Researcher: The target is a DUF86 domain-containing protein: MKDDLAYIEHIKEAISKILKYTQNLTREGFEENPMVQDAVIRNIEIIGEATKNISSEMTSSYEKIPWKEMAGMRDKLIHDYMGVEIDVVWKTIELDIPDLDKLLKDIET
The starting binder is a nanobody: DVQLVESGGGLVQPGGSLRLSCAASESISSLMILAWYRQGPGEQRELVAVIYGSGRAVYADSVKGRFTISRDNAKNMVYLLMSNLRPEDTAVYYCNRYDREPWGQGTQVTVSS

This is the structural model for those sequences.
């Protein structure tokens, strides 16, 4: 779907922003920087929302991409009674974001 | 950050079974993707199976119906149950996120008649 490629481009842009905002930060630096924290969380929300709009045709064509996990990325950051868990956000930046960046390169946009 | 250590390899006859284990140094409950790869003699490393946070699995065509990947988030373990093994399954098996350095030492599986 042509609309699918636009959503995927938005996902790729959000990933790039997260990587750029955090490229020079340690975990401790991230924990002390609420502005960067908010920017990262916002871009994770963009990934989730854009993924929810991708057609089943696209998701079936690229079954190795973790579409369900991407759609739920924001929800896993939230502890039910404590709000956003910054340690979980940092692990998402450290581990999942680079993995998604690599996986999505297989989709030409 | 997360270290993945493979074990459980060995020598097995064709048609036999093995269960490979992958121990993680940290919690894997938040990881979207975990995978088994293998590298045969003189070959490039190839993806064998992937397991996602949801529990969904995807397999290489060469192993579909014979291999099962699973994860136990509480124990920080990933498993590969290999059944009906063939000589062409002989390889070093690696546990990894998604093709990310560094790679572990792997665990040798040898299927010999």
């Amino acid at each position: 779907m042509k609309d699918d490629l636009a959503y995927i481009e938005h996902i790729k842009e959000a990933i790039s922003k997260i990587l750029k905002y955090t490229q020079n930060l340690t975990r401790e630096g991230f924990e002390e920087n609420p502005m960067v924290q908010d920017a990262v969380i916002r871009n994770i929300e963009i990934i989730g929302e854009a993924t929810k709009n991708i057609s089943s045709e696209m998701t079936s064509s690229y079954e190795k991409i973790p579409w369900k996990e991407m759609a739920g990325m924001r929800d896993k950051l939230i502890h039910d009674y404590m709000g956003v868990e910054i340690d979980v956000v940092w692990k998402t930046i450290e581990l999942d974001i680079p993995d998604l960046d690599k996986l999505l390169k297989d989709i030409e946009t | 950050d997360v270290q993945l250590v493979e074990s459980g390899g060995g020598l097995v006859q064709p048609g036999g079974s093995l269960r490979l284990s992958c121990a993680a140094s940290e919690s894997i409950s938040s990881l979207m993707i975990l995978a088994w790869y293998r590298q045969g003699p003189g070959e490039q490393r190839e993806l064998v199976a992937v397991i996602y946070g949801s529990g969904r699995a995807v397999y290489a065509d060469s192993v579909k119906g014979r291999f099962t990947i699973s994860r136990d988030n509480a124990k920080n373990m990933v498993y590969l149950l290999m059944s009906n093994l063939r000589p062409e399954d002989t390889a070093v098996y690696y546990c990894n996120r998604y093709d990310r350095e560094p790679w572990g030492q792997g665990t040798q599986v040898t299927v010999s008649s």
Numbering runs sequentially along each chain. How does it sit?

Modeller: All structures and binding effects here are computed predictions, not measurements. The nanobody covers a loop, target residues 63 to 66, and nearby helices. CDR1 sets Met32 among the target's Pro66, Glu69, Met73, Asp96 and Leu100, while Glu26 pairs with target Lys91. CDR2 meets the target's loop and Glu69, and CDR3 lies along its helix from Leu95 to Leu103.

Researcher: Is the R56Q/Y98F variant a tighter or looser binder?

Modeller: Far looser, by prediction. Binder Arg56, in CDR2, hydrogen-bonds to the backbone of target Glu63 and Ile65, and Tyr98, in CDR3, rests on target Lys102 and Leu103. Glutamine has less reach and phenylalanine lacks the hydroxyl, but no reliable pose emerges, and either could be responsible.

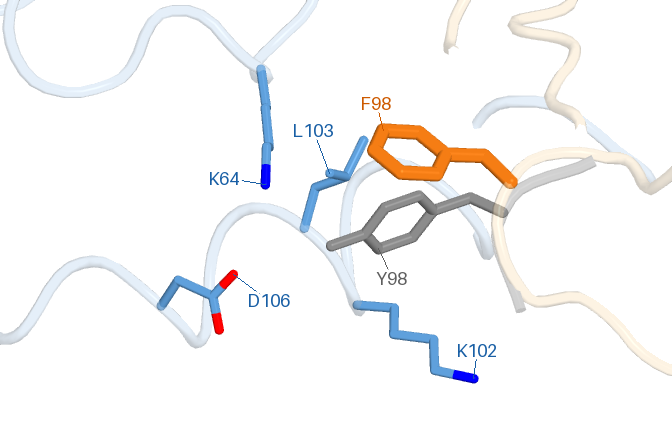
Y98F overlaid on the starting pose near Lys102 and Leu103, with the old side chain gray, the new one orange and target residues blue. Throughout, dashed lines are the polar contacts of just the one model drawn; the text counts only contacts that most of the models share.

Researcher: How does Y98K look?

Modeller: Poor; predicted binding deteriorates. The placement is uncertain, though trading a ring for a positive charge near target Lys102 could cause repulsion.

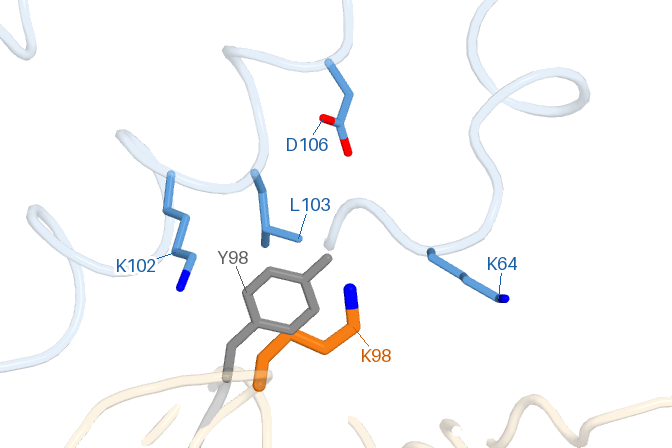
Y98K with target Lys64, Lys102, Leu103 and Asp106.

Researcher: Where does Y98R/D99E stand?

Modeller: Behind the starting design in predicted binding. Binder Asp99 holds target Lys102 through a salt bridge, packing and a backbone hydrogen bond. Glutamate keeps the charge, while arginine again brings a positive group to position 98. With no dependable pose, I can't separate their effects.

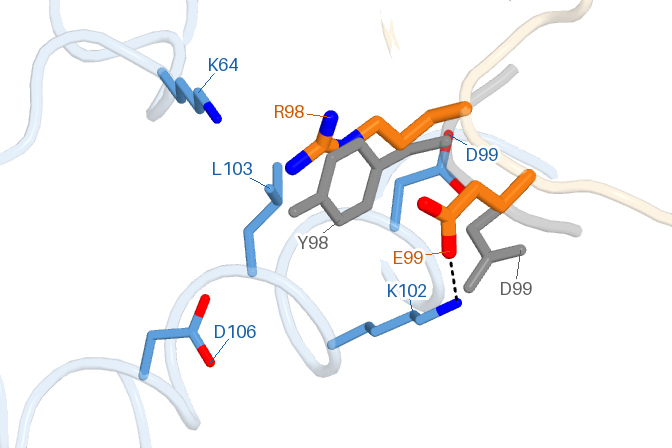
Y98R/D99E with target Asp99, Lys102, Leu103 and Asp106.

Researcher: Is I33V/V58K favourable?

Modeller: No, it is predicted to be strongly unfavourable. Binder Ile33, in CDR1, touches target Pro66 and Leu103, and Val58, in CDR2, leans on target Glu63. One swap shrinks a hydrophobic side chain and the other adds a long, charged one. The model can't settle on a pose, leaving the cause open.

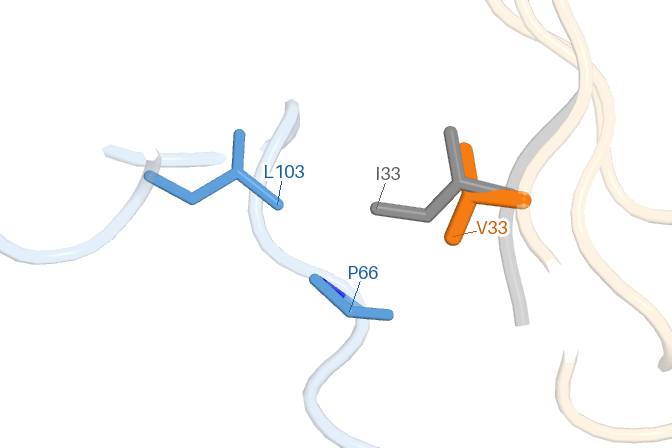
I33V overlaid on the starting pose beside target Pro66 and Leu103.

Researcher: What's the outcome of Y98L?

Modeller: A large predicted reduction, with no trustworthy pose. Leucine might seem a natural partner for target Leu103, but hydrophobicity alone apparently can't replace the tyrosine.

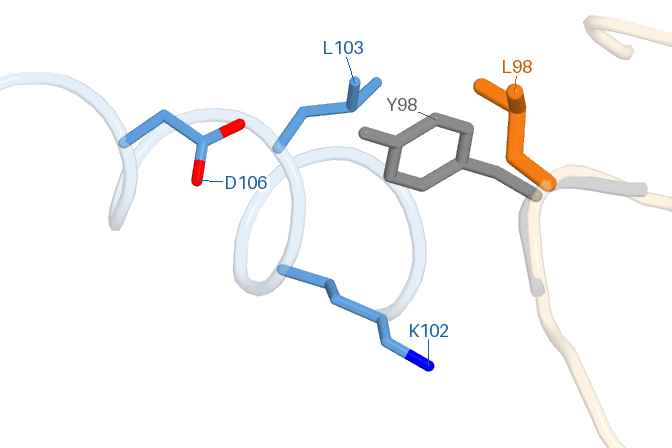
Y98L overlaid on the starting pose near target Lys102, Leu103 and Asp106.

Researcher: And the verdict on R97Q?

Modeller: Much looser, as modelled. Binder Arg97, in CDR3, lies against target Leu95, hydrogen-bonds to its backbone and forms a salt bridge with target Asp99. The variant's pose is unresolved, but neutral glutamine can't make that bridge, a plausible cause.

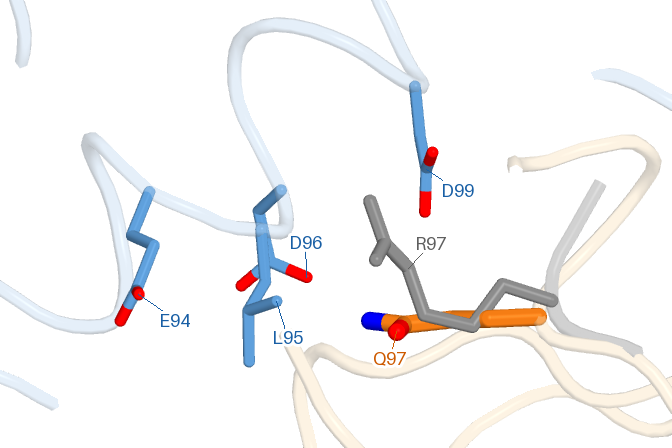
R97Q overlaid on the starting pose near target Leu95, Asp96 and Asp99.

Researcher: Does Y52D/Y98M bind more tightly or more loosely?

Modeller: Far more loosely, the prediction says. Binder Tyr52, in CDR2, covers target Lys64 and Pro66 and hydrogen-bonds to the Lys64 backbone. Two aromatic rings go at once, and no convincing pose remains to show which loss matters.

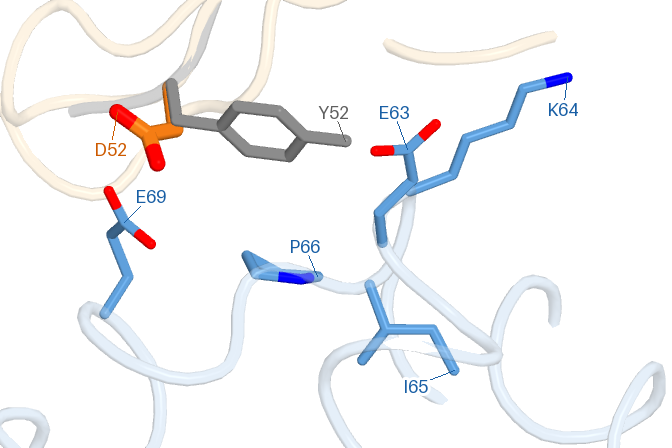
Y52D overlaid on the starting pose beside target Lys64, Pro66 and Glu69.

Researcher: How does S30K look?

Modeller: Poor, with weaker binding expected. Binder Ser30, in CDR1, only grazes target Lys76 and Asp96. Lysine adds hydrogen bonding with Lys76 and binder Met32 reaches target Met70, but binder Asp99 stops packing on target Lys102. Bringing two lysines together may offset the gains.

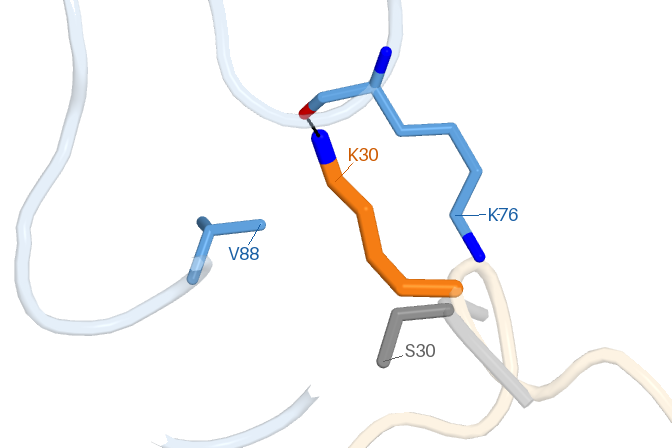
S30K with target Lys76 and Val88.

Researcher: Where does I33L stand?

Modeller: Ahead in predicted binding, so it becomes the best design so far. The contacts don't explain why. Binder Leu33 only brushes target Lys64 and Leu103, where isoleucine packed on Pro66 and Leu103. The binder's Leu31, Met32 and Asp99 also lose packing with the target's Leu95, Met73 and Lys102, respectively.

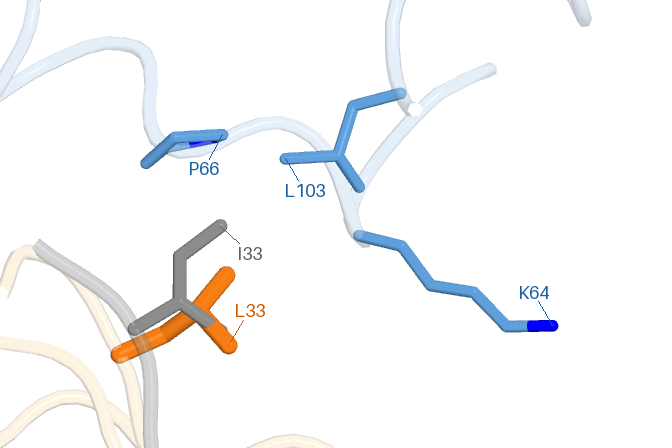
I33L with target Lys64, Pro66 and Leu103.

Researcher: With Leu33 kept, is D99G favourable?

Modeller: No, it is predicted to be unfavourable. Binder Gly99 retains the backbone hydrogen bond to target Lys102, and binder Tyr98 adds another. Perhaps glycine makes CDR3 too flexible, or the negative charge near that lysine is missed.

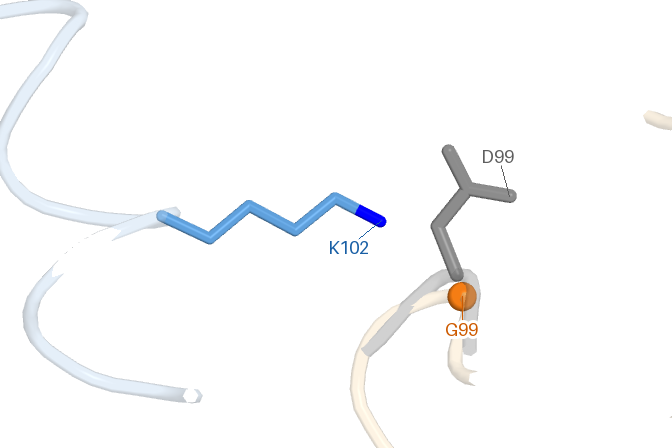
D99G with target Lys102.

Researcher: What's the outcome of Y98A/D99E?

Modeller: A predicted improvement, and both swaps join Leu33 in the best design so far. Binder Ala98 nestles against target Asp99 and Leu103, while Glu99 keeps the backbone bond to target Lys102. Binder Leu33 now packs on target Pro66, and Arg97 on target Asp99. A smaller residue may let CDR3 settle closer, but neither swap can take sole credit.

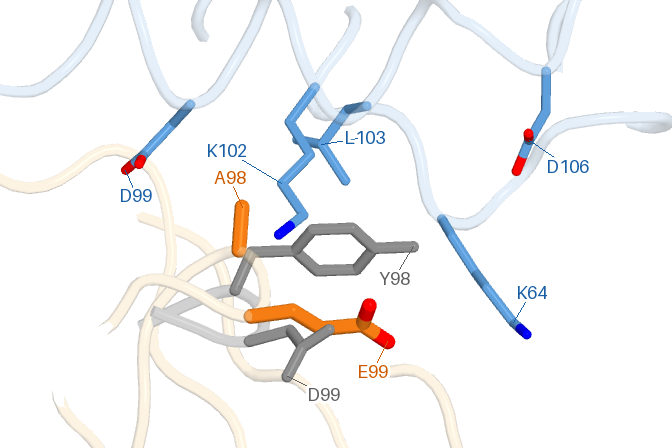
Y98A/D99E with target Asp99, Lys102 and Leu103.

Researcher: Your verdict on R56Y?

Modeller: Far looser than the best design so far, by prediction, and without a credible pose. Binder Arg56 can donate hydrogen bonds to backbone carbonyls at target Glu63 and Ile65, which a stiff ring with one hydroxyl probably can't match. The earlier loss involving glutamine here fits that reading.

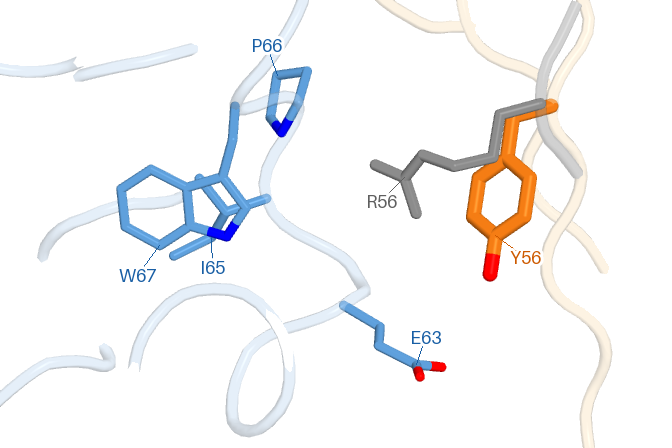
R56Y with target Glu63, Ile65, Pro66 and Trp67.

Researcher: Is G53E/R100Y tighter or looser?

Modeller: Looser, as computed. In CDR2, Glu53 keeps glycine's backbone bond to target Glu69, packs against that residue and pairs with target Lys76. In CDR3, Tyr100 gives up arginine's salt bridge to target Asp99 for hydrogen bonds and packing around target Pro98, Asp99 and Lys102. Binder Arg97 also stops packing on Asp99. The lost bridge, or an acid beside Glu69, could outweigh the added contacts.

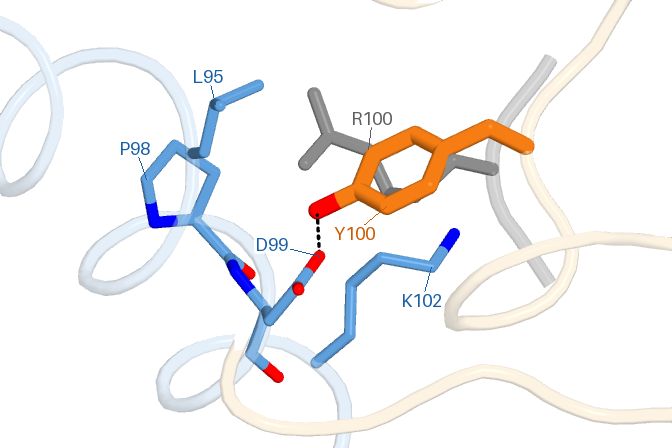
R100Y with target Pro98, Asp99 and Lys102.

Researcher: How does Y52F look?

Modeller: Promising: predicted binding improves, and Phe52 enters the best design so far. The hydrogen bond to the target's Lys64 backbone goes, but the ring now packs on Ile65 as well as Lys64 and Pro66. That suggests a snug nonpolar fit matters more here than the hydroxyl.

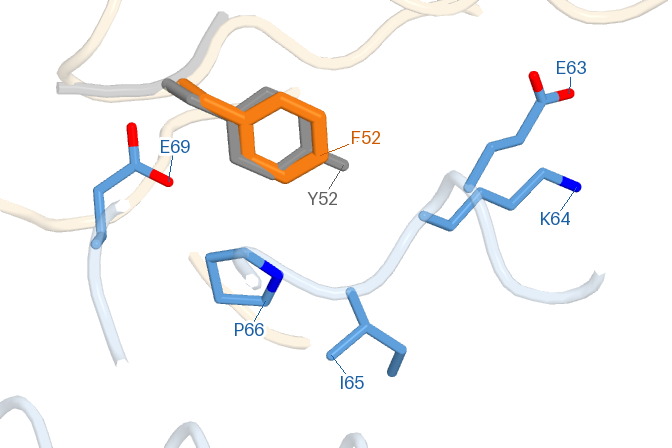
Y52F with target Lys64, Ile65 and Pro66.

Researcher: Where does F52D stand?

Modeller: Far behind in predicted binding. The ring's packing disappears, and binder Asp52 sits near target Glu69, where the like charges probably repel. The pose shifts, breaking hydrogen bonds from binder Gly53 and Ser54 to Glu69, along with binder Glu26's salt bridge to target Lys91.

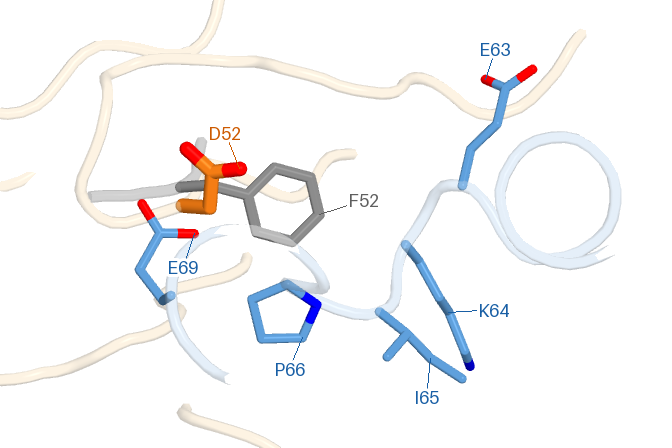
F52D with target Lys64, Ile65, Pro66 and Glu69.

Researcher: Is A98S favourable?

Modeller: No, the prediction is unfavourable. Binder Ser98 hydrogen-bonds to target Asp99 but gives up alanine's packing there and on Leu103. Binder Arg97 loses its packing on Asp99 too, though Ser54 gains contact with target Lys68. Being small seems insufficient, since the nonpolar methyl appears to matter.

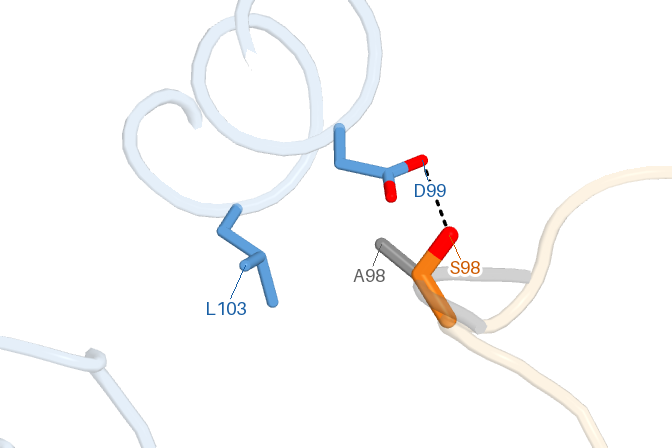
A98S with target Asp99 and Leu103.

Researcher: What's the outcome of F52W?

Modeller: A large predicted reduction. No firm pose emerges, so this is inference, but tryptophan may be too bulky for the spot binder Phe52 fills against target Lys64, Ile65 and Pro66.

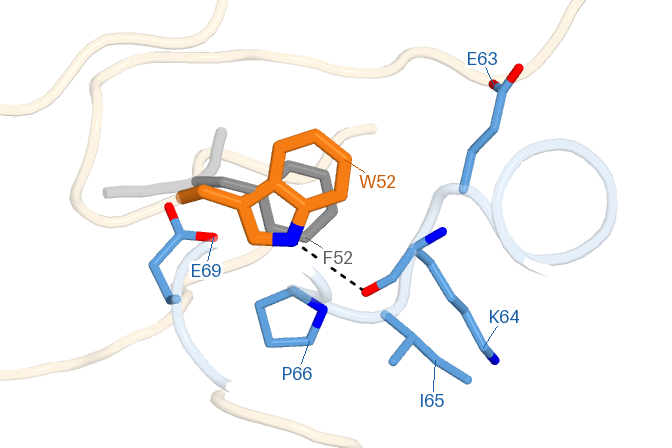
F52W with target Lys64, Ile65, Pro66 and Glu69.

Researcher: Which design is best overall?

Modeller: The one carrying I33L/Y52F/Y98A/D99E. It has a confidently modelled interface and is predicted to bind far better than the start.
Its sequence is: DVQLVESGGGLVQPGGSLRLSCAASESISSLMLLAWYRQGPGEQRELVAVIFGSGRAVYADSVKGRFTISRDNAKNMVYLLMSNLRPEDTAVYYCNRAEREPWGQGTQVTVSS

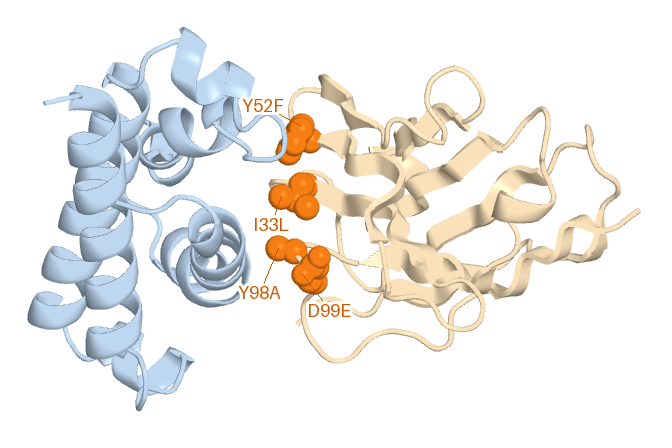
The final complex, with the target pale blue, the binder pale orange and the changed side chains as orange spheres.

Researcher: What does this target want from a binder?

Modeller: Along the target's loop, the predictions favour phenylalanine at binder position 52, leucine at 33 beside Pro66, and arginine at 56 for backbone hydrogen bonds. Along the helix, they favour arginine at 97 to pair with target Asp99, and alanine at 98 together with glutamate at 99, against target Leu103 and Lys102.

The final model also relies on binder Met32 in its largely hydrophobic patch, Gly53 and Ser54 bonding to target Glu69, Glu26 pairing with target Lys91, and Arg100 with target Asp99, though no variant tests these singly.

The predictions argue against aspartate or tryptophan at binder position 52, lysine at 30, tyrosine at 56, glutamine at 97, glycine at 99, and lysine, leucine or serine at 98. Extra contacts alone don't ensure better predicted binding; shape and charge appear to count for more.